The starting design is a helical minibinder of 76 residues, modelled against a bacterial ferritin-like protein.

Target sequence: MEEKMNIYLANLVSFYHKLQSYHWYVQGCSFFQSHAKLEEFYNAVNAQIDELAELMLMSGRKPVSTMKGFAALATVSDAPGDFSKDMSAVFGDVLKDFEAMRRSAEEIRAEADKTGDNLVSVKMDDFIEGYAKTIWMLKSMLA

Starting binder sequence: MSRLARMLREVSRAFRRFMRTGDPNDQARWQALYDAWDRYANENPEEFKRYRPARREARRAASARSLSPRDRDADQ

Computed backbone of the complex, before any changes:
């Protein structure tokens, strides 16, 4: 459990930074909407980082807390700054990462349900509901 | 407010107190309340099953009213 939660935490940290990078480098006629939406996303992911780390502590687990530690565990790919990257490619990559975050939360919830780790399971309900809404919105945007 | 919601509110308060104080007595209180909540959920599976969707509904209602994070945690 602890290892799964730390991989998820590391991926949330990496994803948060990728969303900020996209927020800095997006350009084009949809700039105002895209720039604002990416900020909304990284603020939501940042809140999840804190919530997950506190959930780990409340349940007697130790969150990874160093940039080197996050980099060693994260599987979410980096996004180098690119002013010429197409908006649909940006939001397509963001969608892919939100789907990965949803799968991580679902795997943690499934293990928590098997082991009777009830607060973890209940907290993952919240994350999964948020991802379902965000994923639906991104798919609608990219349709 | 369900018993699970009231008990979780107390767990969250005890945890935040320990995070401020670092006091071993506050740590022991938080851990005891956490264990009691988790044990109650395990011993009352039908109540816990009803609690999960009711909690999500209460959190959605709290967010729509722009309640503080502490108030939203109390609905957990």
């Amino acid at each position: 459990m602890e290892e799964k939660m730390n991989i998820y935490l590391a991926n949330l940290v990496s994803f948060y930074h990728k969303l900020q990078s996209y927020h800095w480098y997006v350009q084009g006629c949809s700039f105002f909407q895209s720039h604002a939406k990416l900020e909304e996303f990284y603020n939501a992911v940042n809140a999840q980082i804190d919530e997950l780390a506190e959930l780990m502590l409340m349940s007697g687990r130790k969150p990874v807390s160093t940039m080197k530690g996050f980099a060693a565990l994260a599987t979410v790919s980096d996004a180098p700054g690119d002013f010429s990257k197409d908006m649909s490619a940006v939001f397509g990559d963001v969608l892919k990462d939100f789907e990965a975050m949803r799968r991580s939360a679902e795997e943690i919830r499934a293990e928590a349900d098997k082991t009777g780790d009830n607060l973890v399971s209940v907290k993952m309900d919240d994350f999964i509901e948020g991802y379902a809404k965000t994923i639906w919105m991104l798919k609608s945007m990219l349709a | 407010m369900s018993r699970l919601a009231r008990m979780l509110r107390e767990v969250s308060r005890a945890f935040r107190r320990f995070m401020r104080t670092g006091d071993p007595n506050d740590q022991a209180r938080w851990q005891a309340l956490y264990d009691a909540w988790d044990r109650y959920a395990n011993e009352n599976p039908e109540e816990f099953k009803r609690y999960r969707p009711a909690r999500r509904e209460a959190r959605r209602a709290a967010s729509a009213r722009s309640l503080s994070p502490r108030d939203r945690d109390a609905d957990q």

The binder's first two helices cover a largely hydrophobic patch around target Leu57, Met58 and Leu119, and hydrogen-bond to target Asn118. Its third helix lays aromatic rings on target Val122 and extends arginines toward target Asp113, Asp125, Asp126 and Glu129. All structures and binding effects here are computed, not measured.

Each variant is made from, and compared with, the best design so far, called the template.

## Variant 1: Leu8 and Arg55

The binder's leucine 8 changes to phenylalanine and arginine 55 to lysine. Leu8 rests on target Leu119, while Arg55 lies against target Val122 and forms a salt bridge with Asp126.

The computed result is much weaker binding, so the template stays. No reliable pose emerges. The ring may crowd its site, or lysine may reach the acid less well, but the effects cannot be separated.

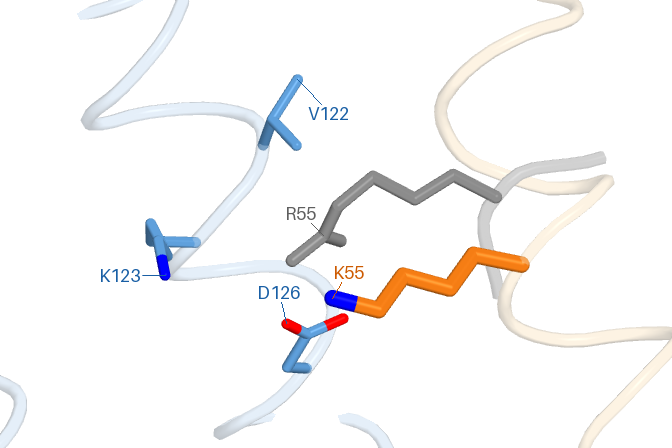
Arginine 55 to lysine, overlaid on the template's pose, with the old side chain gray, the new one orange and target Val122, Lys123 and Asp126 blue. These views use one predicted model apiece and draw its polar contacts as dashes; only those that persist from model to model count as bonds in the text.

## Variant 2: Asn42 and Arg52

Asparagine 42 changes to serine and arginine 52 to phenylalanine. Asn42 hydrogen-bonds to target Asn118; Arg52 pairs with target Asp113 and Asp125 and hydrogen-bonds to Ser121.

In summary, predicted binding moves sharply downward, and neither replacement is kept. The new contacts are uncertain, but serine has a shorter reach and phenylalanine cannot form salt bridges, so either could contribute.

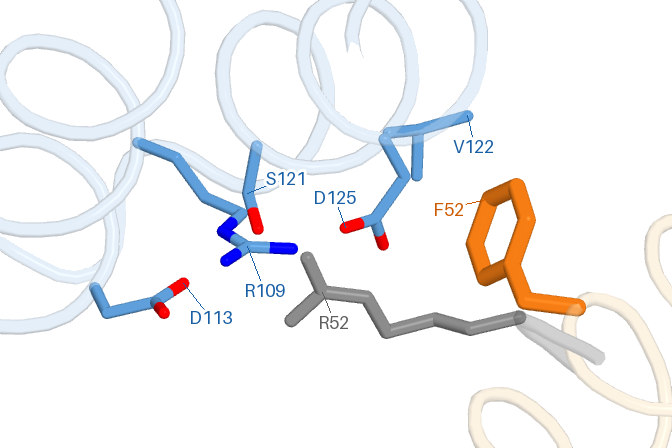
Arginine 52 to phenylalanine, beside target Asp113, Ser121 and Asp125.

## Variant 3: Leu8, Asp38 and Arg56

Leucine 8 changes to methionine, aspartate 38 to histidine and arginine 56 to aspartate. The originals respectively touch target Leu119, hydrogen-bond to target Asn118 and pair with target Asp125 and Glu129.

This variant is predicted to bind far worse and is dropped. Its placement is unclear. Repulsion between the new aspartate and the target's acids is one plausible cause.

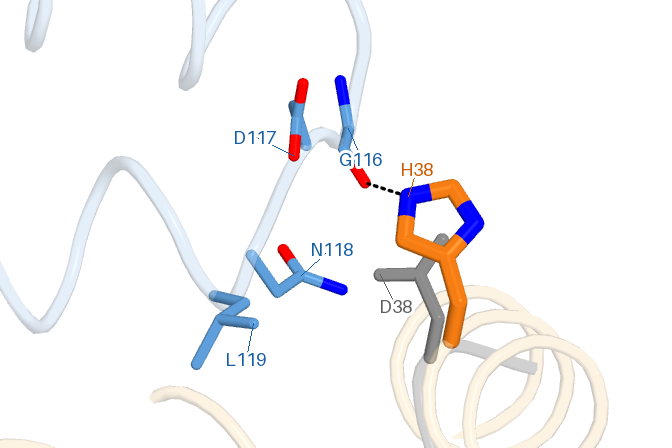
Aspartate 38 to histidine, beside target Gly116 through Leu119.

## Variant 4: Trp37

Tryptophan 37, which lies against target Asn118 and Leu119, changes to leucine.

Within the binder, this replacement greatly decreases predicted affinity, and the template stands. No dependable pose is found. Hydrophobic character alone seems insufficient here, perhaps because leucine lacks a broad, flat face.

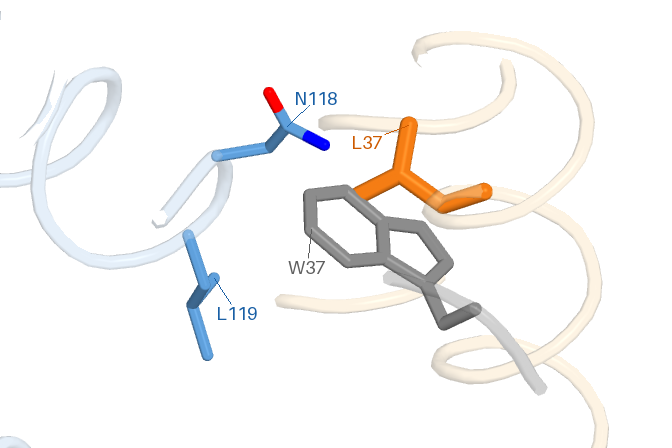
Tryptophan 37 to leucine, beside target Asn118 and Leu119.

## Variant 5: Arg55 and Arg56

Arginines 55 and 56 both change to asparagine. Arg55 forms a salt bridge with target Asp126, and Arg56 with target Asp125 and Glu129.

So altered, the binder is expected to bind less readily, and both arginines stay. The pose is unresolved, but short, neutral side chains probably give up attraction to this acidic surface.

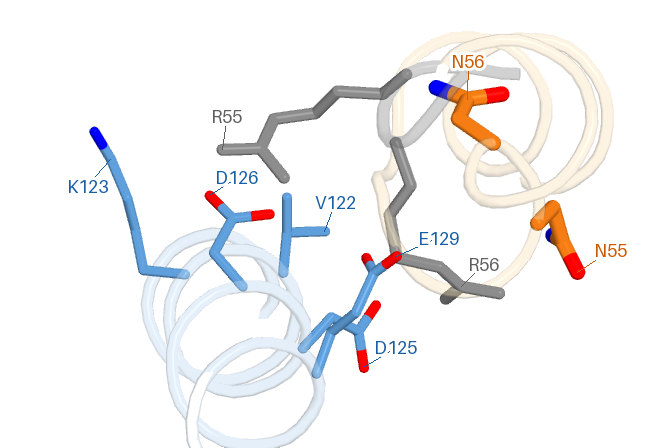
Arginines 55 and 56 to asparagine, overlaid on the template's pose near target Asp125, Asp126 and Glu129.

## Variant 6: Trp37

Tryptophan 37 changes to phenylalanine, again facing target Asn118 and Leu119.

Computed binding is essentially unaltered, so the template keeps tryptophan. Phe37 touches the same residues. Binder Val11, Trp30 and Tyr34 gain contacts with target Leu119, Met58 and Asp117 respectively, while binder Asp38 loses its hydrogen bond to the target Asn118 side chain. Set beside the leucine result, this suggests that an aromatic ring matters and a smaller one suffices.

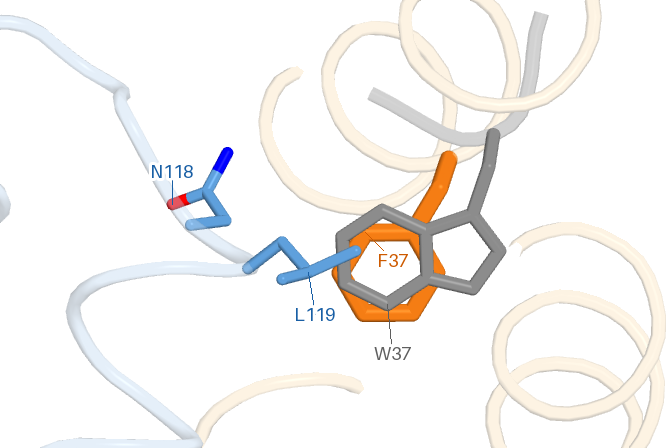
Tryptophan 37 to phenylalanine, beside target Asn118 and Leu119.

## Variant 7: Phe15 and Ala41

Phenylalanine 15 changes to aspartate and alanine 41 to leucine. Phe15 covers target Glu54, Leu57 and Met58; Ala41 sits against target Asn118.

The predicted direction for binding is steeply downward, and the pair is discarded. No clear arrangement emerges. Aspartate would put charge beside hydrophobic residues and another acid, while leucine may overfill alanine's space.

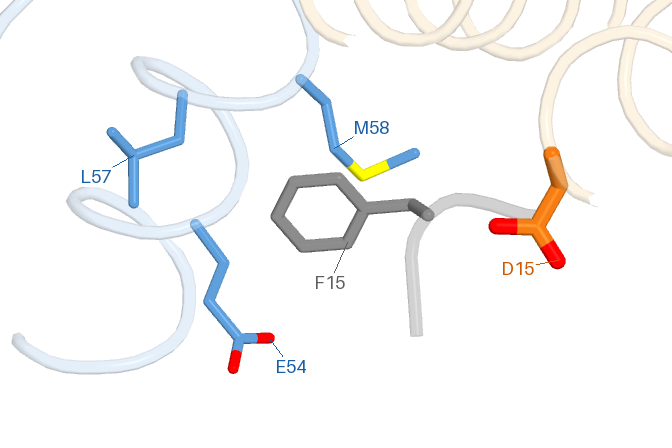
Phenylalanine 15 to aspartate, overlaid on the template's pose near target Glu54, Leu57 and Met58.

## Variant 8: Trp30 and Tyr51

Tryptophan 30 changes to phenylalanine and tyrosine 51 to alanine. The old rings touch target Met58 and Val122, respectively.

The upshot is a variant predicted to bind worse, leaving the template unchanged. Its contacts cannot be assigned reliably. Both side chains shrink, so lost packing at either site could be responsible.

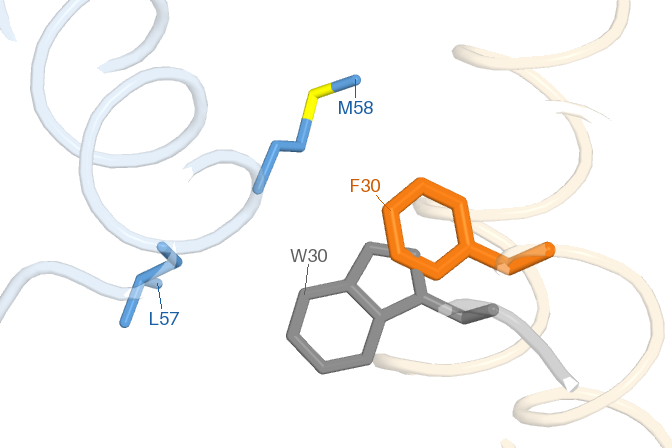
Tryptophan 30 to phenylalanine, beside target Leu57 and Met58.

## Variant 9: Arg52 and Arg55

Arginine 52 changes to tryptophan and arginine 55 to lysine. Arg52 pairs with target Asp113 and Asp125, and Arg55 with target Asp126.

Together, these replacements decrease the binder's modelled affinity and are not kept. The pose is uncertain. As in variant 2, a ring displaces the positive charge at position 52, a plausible cost, though Lys55 may contribute.

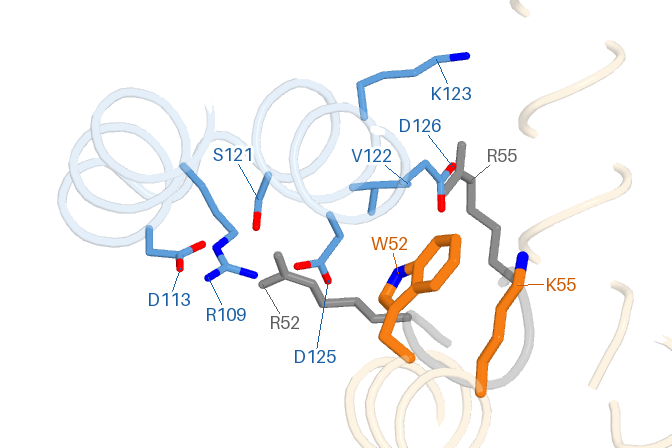
Arginine 52 to tryptophan and arginine 55 to lysine, near target Asp113, Asp125 and Asp126.

## Variant 10: Phe48 and Tyr51

Phenylalanine 48 changes to aspartate and tyrosine 51 to arginine. Both rings rest on target Val122, and Phe48 also meets target Asn118.

The binder is now expected to bind far less readily, so the rings stay. There is no trustworthy pose, but charged groups are probably poor partners for a nonpolar valine.

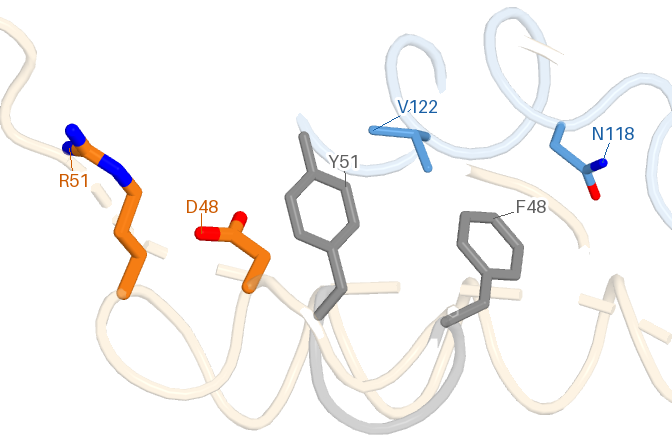
Phenylalanine 48 to aspartate and tyrosine 51 to arginine, overlaid on the template's pose near target Asn118 and Val122.

## Variant 11: Asp38

Aspartate 38, which hydrogen-bonds to the backbone and side chain of target Asn118, changes to asparagine.

The computation gives tighter binding, and this variant becomes the template. Asn38 still bonds to target Asn118, and both it and binder Asn42 now reach the backbone of target Gly116, although binder Tyr51 loses contact with target Val122. An amide can donate hydrogen bonds as well as accept them, which likely suits this loop. Removing negative charge near target Asp117 may also help.

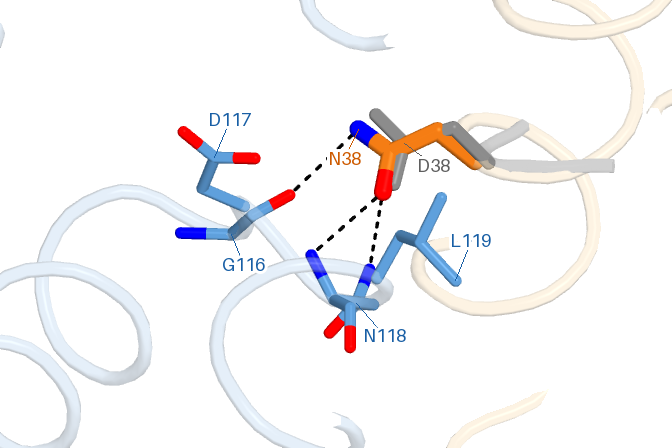
Aspartate 38 to asparagine, beside target Gly116 through Leu119.

## Variant 12: Tyr34, Phe48 and Arg56

Tyrosine 34 changes to tryptophan, phenylalanine 48 to tyrosine and arginine 56 to tyrosine. In this template, Tyr34 touches target Met58, Ser59 and Leu119 and hydrogen-bonds to Asp117. Phe48 meets target Asn118 and Val122, and Arg56 pairs with target Glu129.

Overall, predicted binding falls sharply, and the variant is set aside. Its geometry is unsettled; the larger rings may fit poorly, or the missing charge may matter.

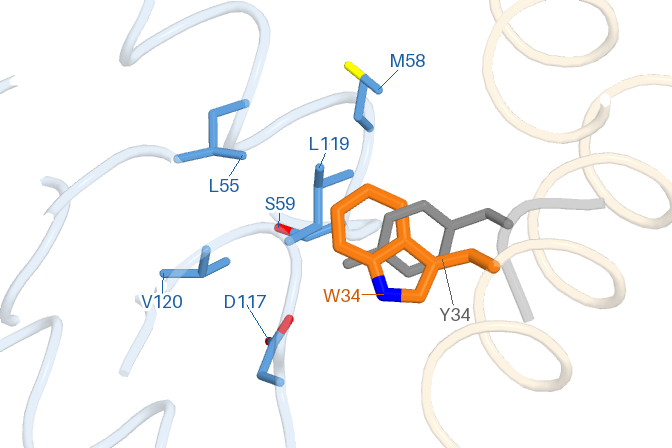
Tyrosine 34 to tryptophan, beside target Met58, Ser59, Asp117 and Leu119.

## Variant 13: Trp30 and Trp37

Tryptophan 30 changes to glutamine and tryptophan 37 to phenylalanine. Trp30 leans on target Met58, and Trp37 on target Asn118 and Leu119.

This variant is predicted to bind far better, and both replacements join Asn38 in the template. Gln30 still touches target Met58 and also hydrogen-bonds to its backbone, while Phe37 keeps the old ring's partners. Binder Val11, Phe15 and Tyr34 gain packing against target Leu119, Glu54 and Asp117 respectively, though binder Asn38 loses bonds to target Gly116 and the Asn118 side chain.

Slimmer side chains may let the helices settle more snugly. Phe37 alone makes little difference in variant 6, which points toward Gln30, but that template differs and the replacements may cooperate.

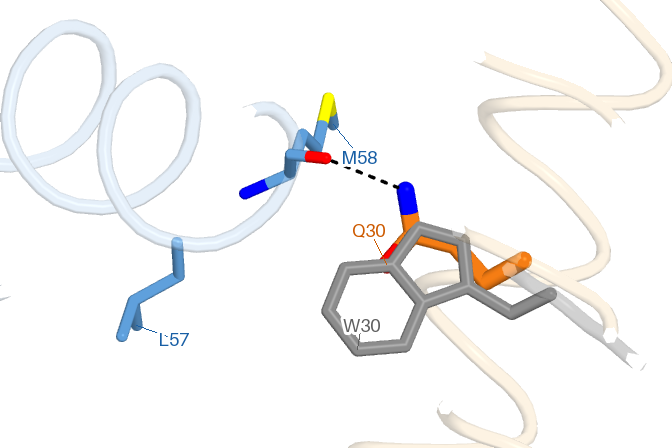
Tryptophan 30 to glutamine, beside target Leu57 and Met58.

## Variant 14: Tyr51

Tyrosine 51, which touches target Val122 again in this template, changes to phenylalanine.

Computed binding is about the same, and tyrosine stays. Phe51 also rests on target Val122, suggesting that the ring makes the contact and the hydroxyl adds little.

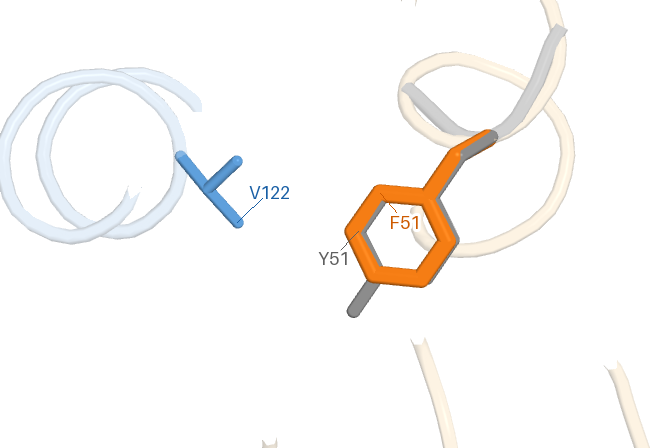
Tyrosine 51 to phenylalanine, beside target Val122.

## Variant 15: Arg59, Ser66 and Arg72

Arginine 59 changes to valine, serine 66 to glycine and arginine 72 to phenylalanine. Arg59 forms a salt bridge with target Asp126. Binder Ser66, in a loop, and Arg72, in the fourth helix, have no consistent target partner.

Predicted binding moves upward, and all three enter the template. Val59 only grazes target Asp126, and Gly66 and Phe72 make no lasting contact. Elsewhere, binder Val11 gains packing with target Met58, Arg52 with target Ser121, and Arg55 hydrogen-bonds to the backbone of target Val122. The replaced residues' own contacts do not explain the gain, which may be indirect.

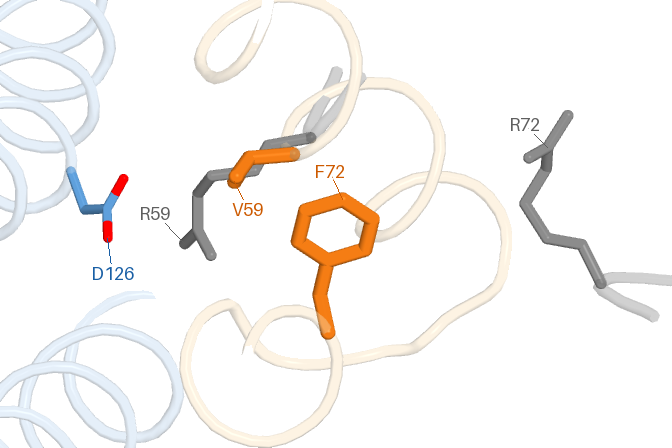
Arginine 59 to valine and arginine 72 to phenylalanine, with target Asp126.

## Variant 16: Asn38 and Asp73

Asparagine 38 changes to glutamine and aspartate 73 to glutamate. Asn38 now hydrogen-bonds to target Asp117, Asn118 and Leu119; Asp73 pairs with target Lys123, close to Asp126.

With both side chains lengthened, the variant is predicted to bind far worse and is dropped. The new residues keep much the same partners, but binder Val11 loses its packing with target Met58 and Leu119, as does binder Tyr34 with target Asp117. Extra length at either position may push neighbouring surfaces apart.

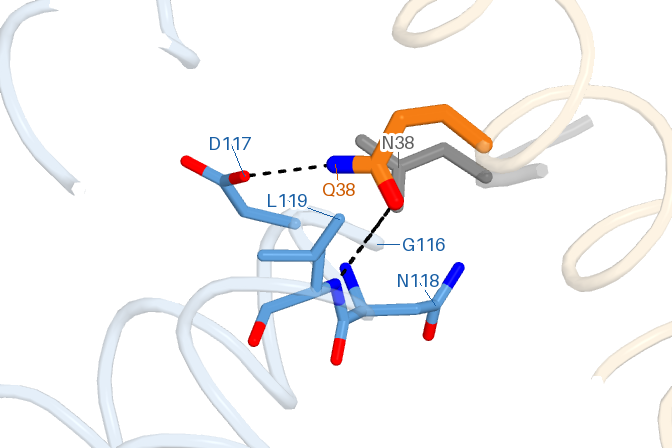
Asparagine 38 to glutamine, beside target Gly116 through Leu119.

## Variant 17: Gln31

Glutamine 31, which only brushes target Met58, Ser59 and Gly60, changes to glutamate.

Predicted binding shows no real shift, and the template stands. Glu31 makes no persistent contact, so this position probably contributes little.

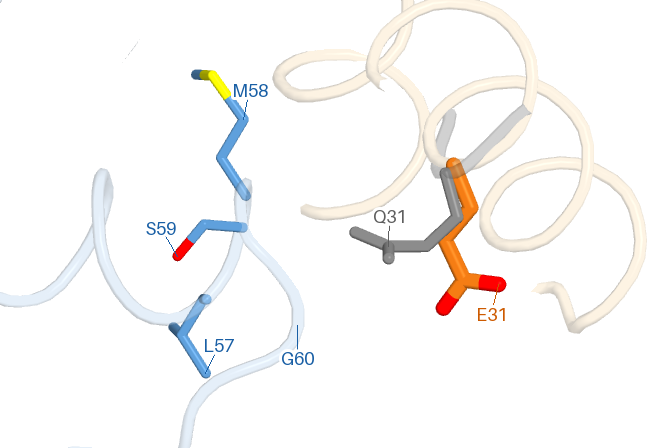
Glutamine 31 to glutamate, near target Leu57 through Gly60.

## Variant 18: Arg52

Arginine 52 changes to lysine. The arginine pairs with target Asp113 and Asp125 and bonds to Ser121, but lies near the like charge of target Arg109.

This variant is expected to bind about equally well, so arginine stays. Lys52 keeps target Ser121 and Asp125 as partners and touches Val122, while losing the Asp113 bridge and the close approach to Arg109. Positive charge seems to matter more here than arginine's exact shape.

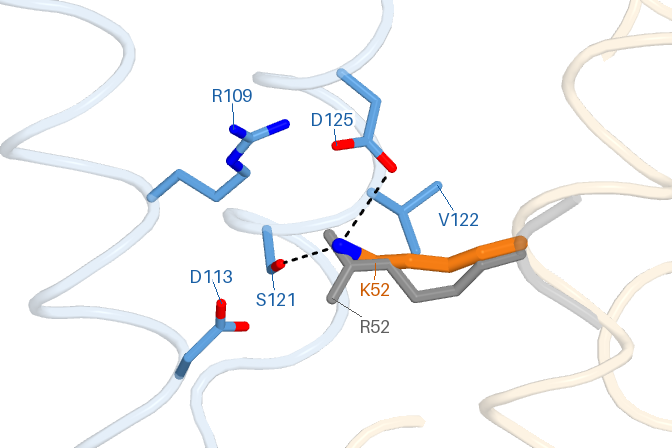
Arginine 52 to lysine, beside target Arg109, Asp113, Ser121, Val122 and Asp125.

The best design overall is variant 15, predicted to bind far better than the start. It carries tryptophan 30 to glutamine, tryptophan 37 to phenylalanine, aspartate 38 to asparagine, arginine 59 to valine, serine 66 to glycine and arginine 72 to phenylalanine.

Final binder sequence: MSRLARMLREVSRAFRRFMRTGDPNDQARQQALYDAFNRYANENPEEFKRYRPARREAVRAASARGLSPRDFDADQ

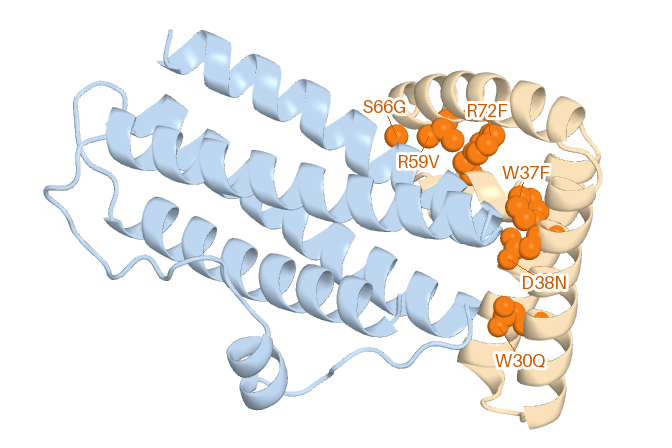
The final complex, with the target pale blue, the binder pale orange and side chains that differ from the start as orange spheres.

The predictions favor a binder that covers target Leu57, Met58, Leu119 and Val122 with nonpolar surface, supplied here by Leu8, Val11, Phe15, Tyr34, Phe37, Phe48 and Tyr51. The case for an aromatic ring is clearest at binder position 37, and either tyrosine or phenylalanine serves at 51. They also favor neutral amides that reach the target's backbone: asparagine at 38 beside target Asn118 and, alongside Phe37, glutamine at 30 beside target Met58. Opposite the target's acidic helix, they favor positive charge at binder positions 52, 55 and 56, while the salt bridge from 59 appears dispensable.

The predictions argue against leucine at 37. Less certainly, because these replacements come in combinations, they disfavor charges at 15, 48 or 51, rings at 52, loss of positive charge at 56 and side chains larger than asparagine at 38.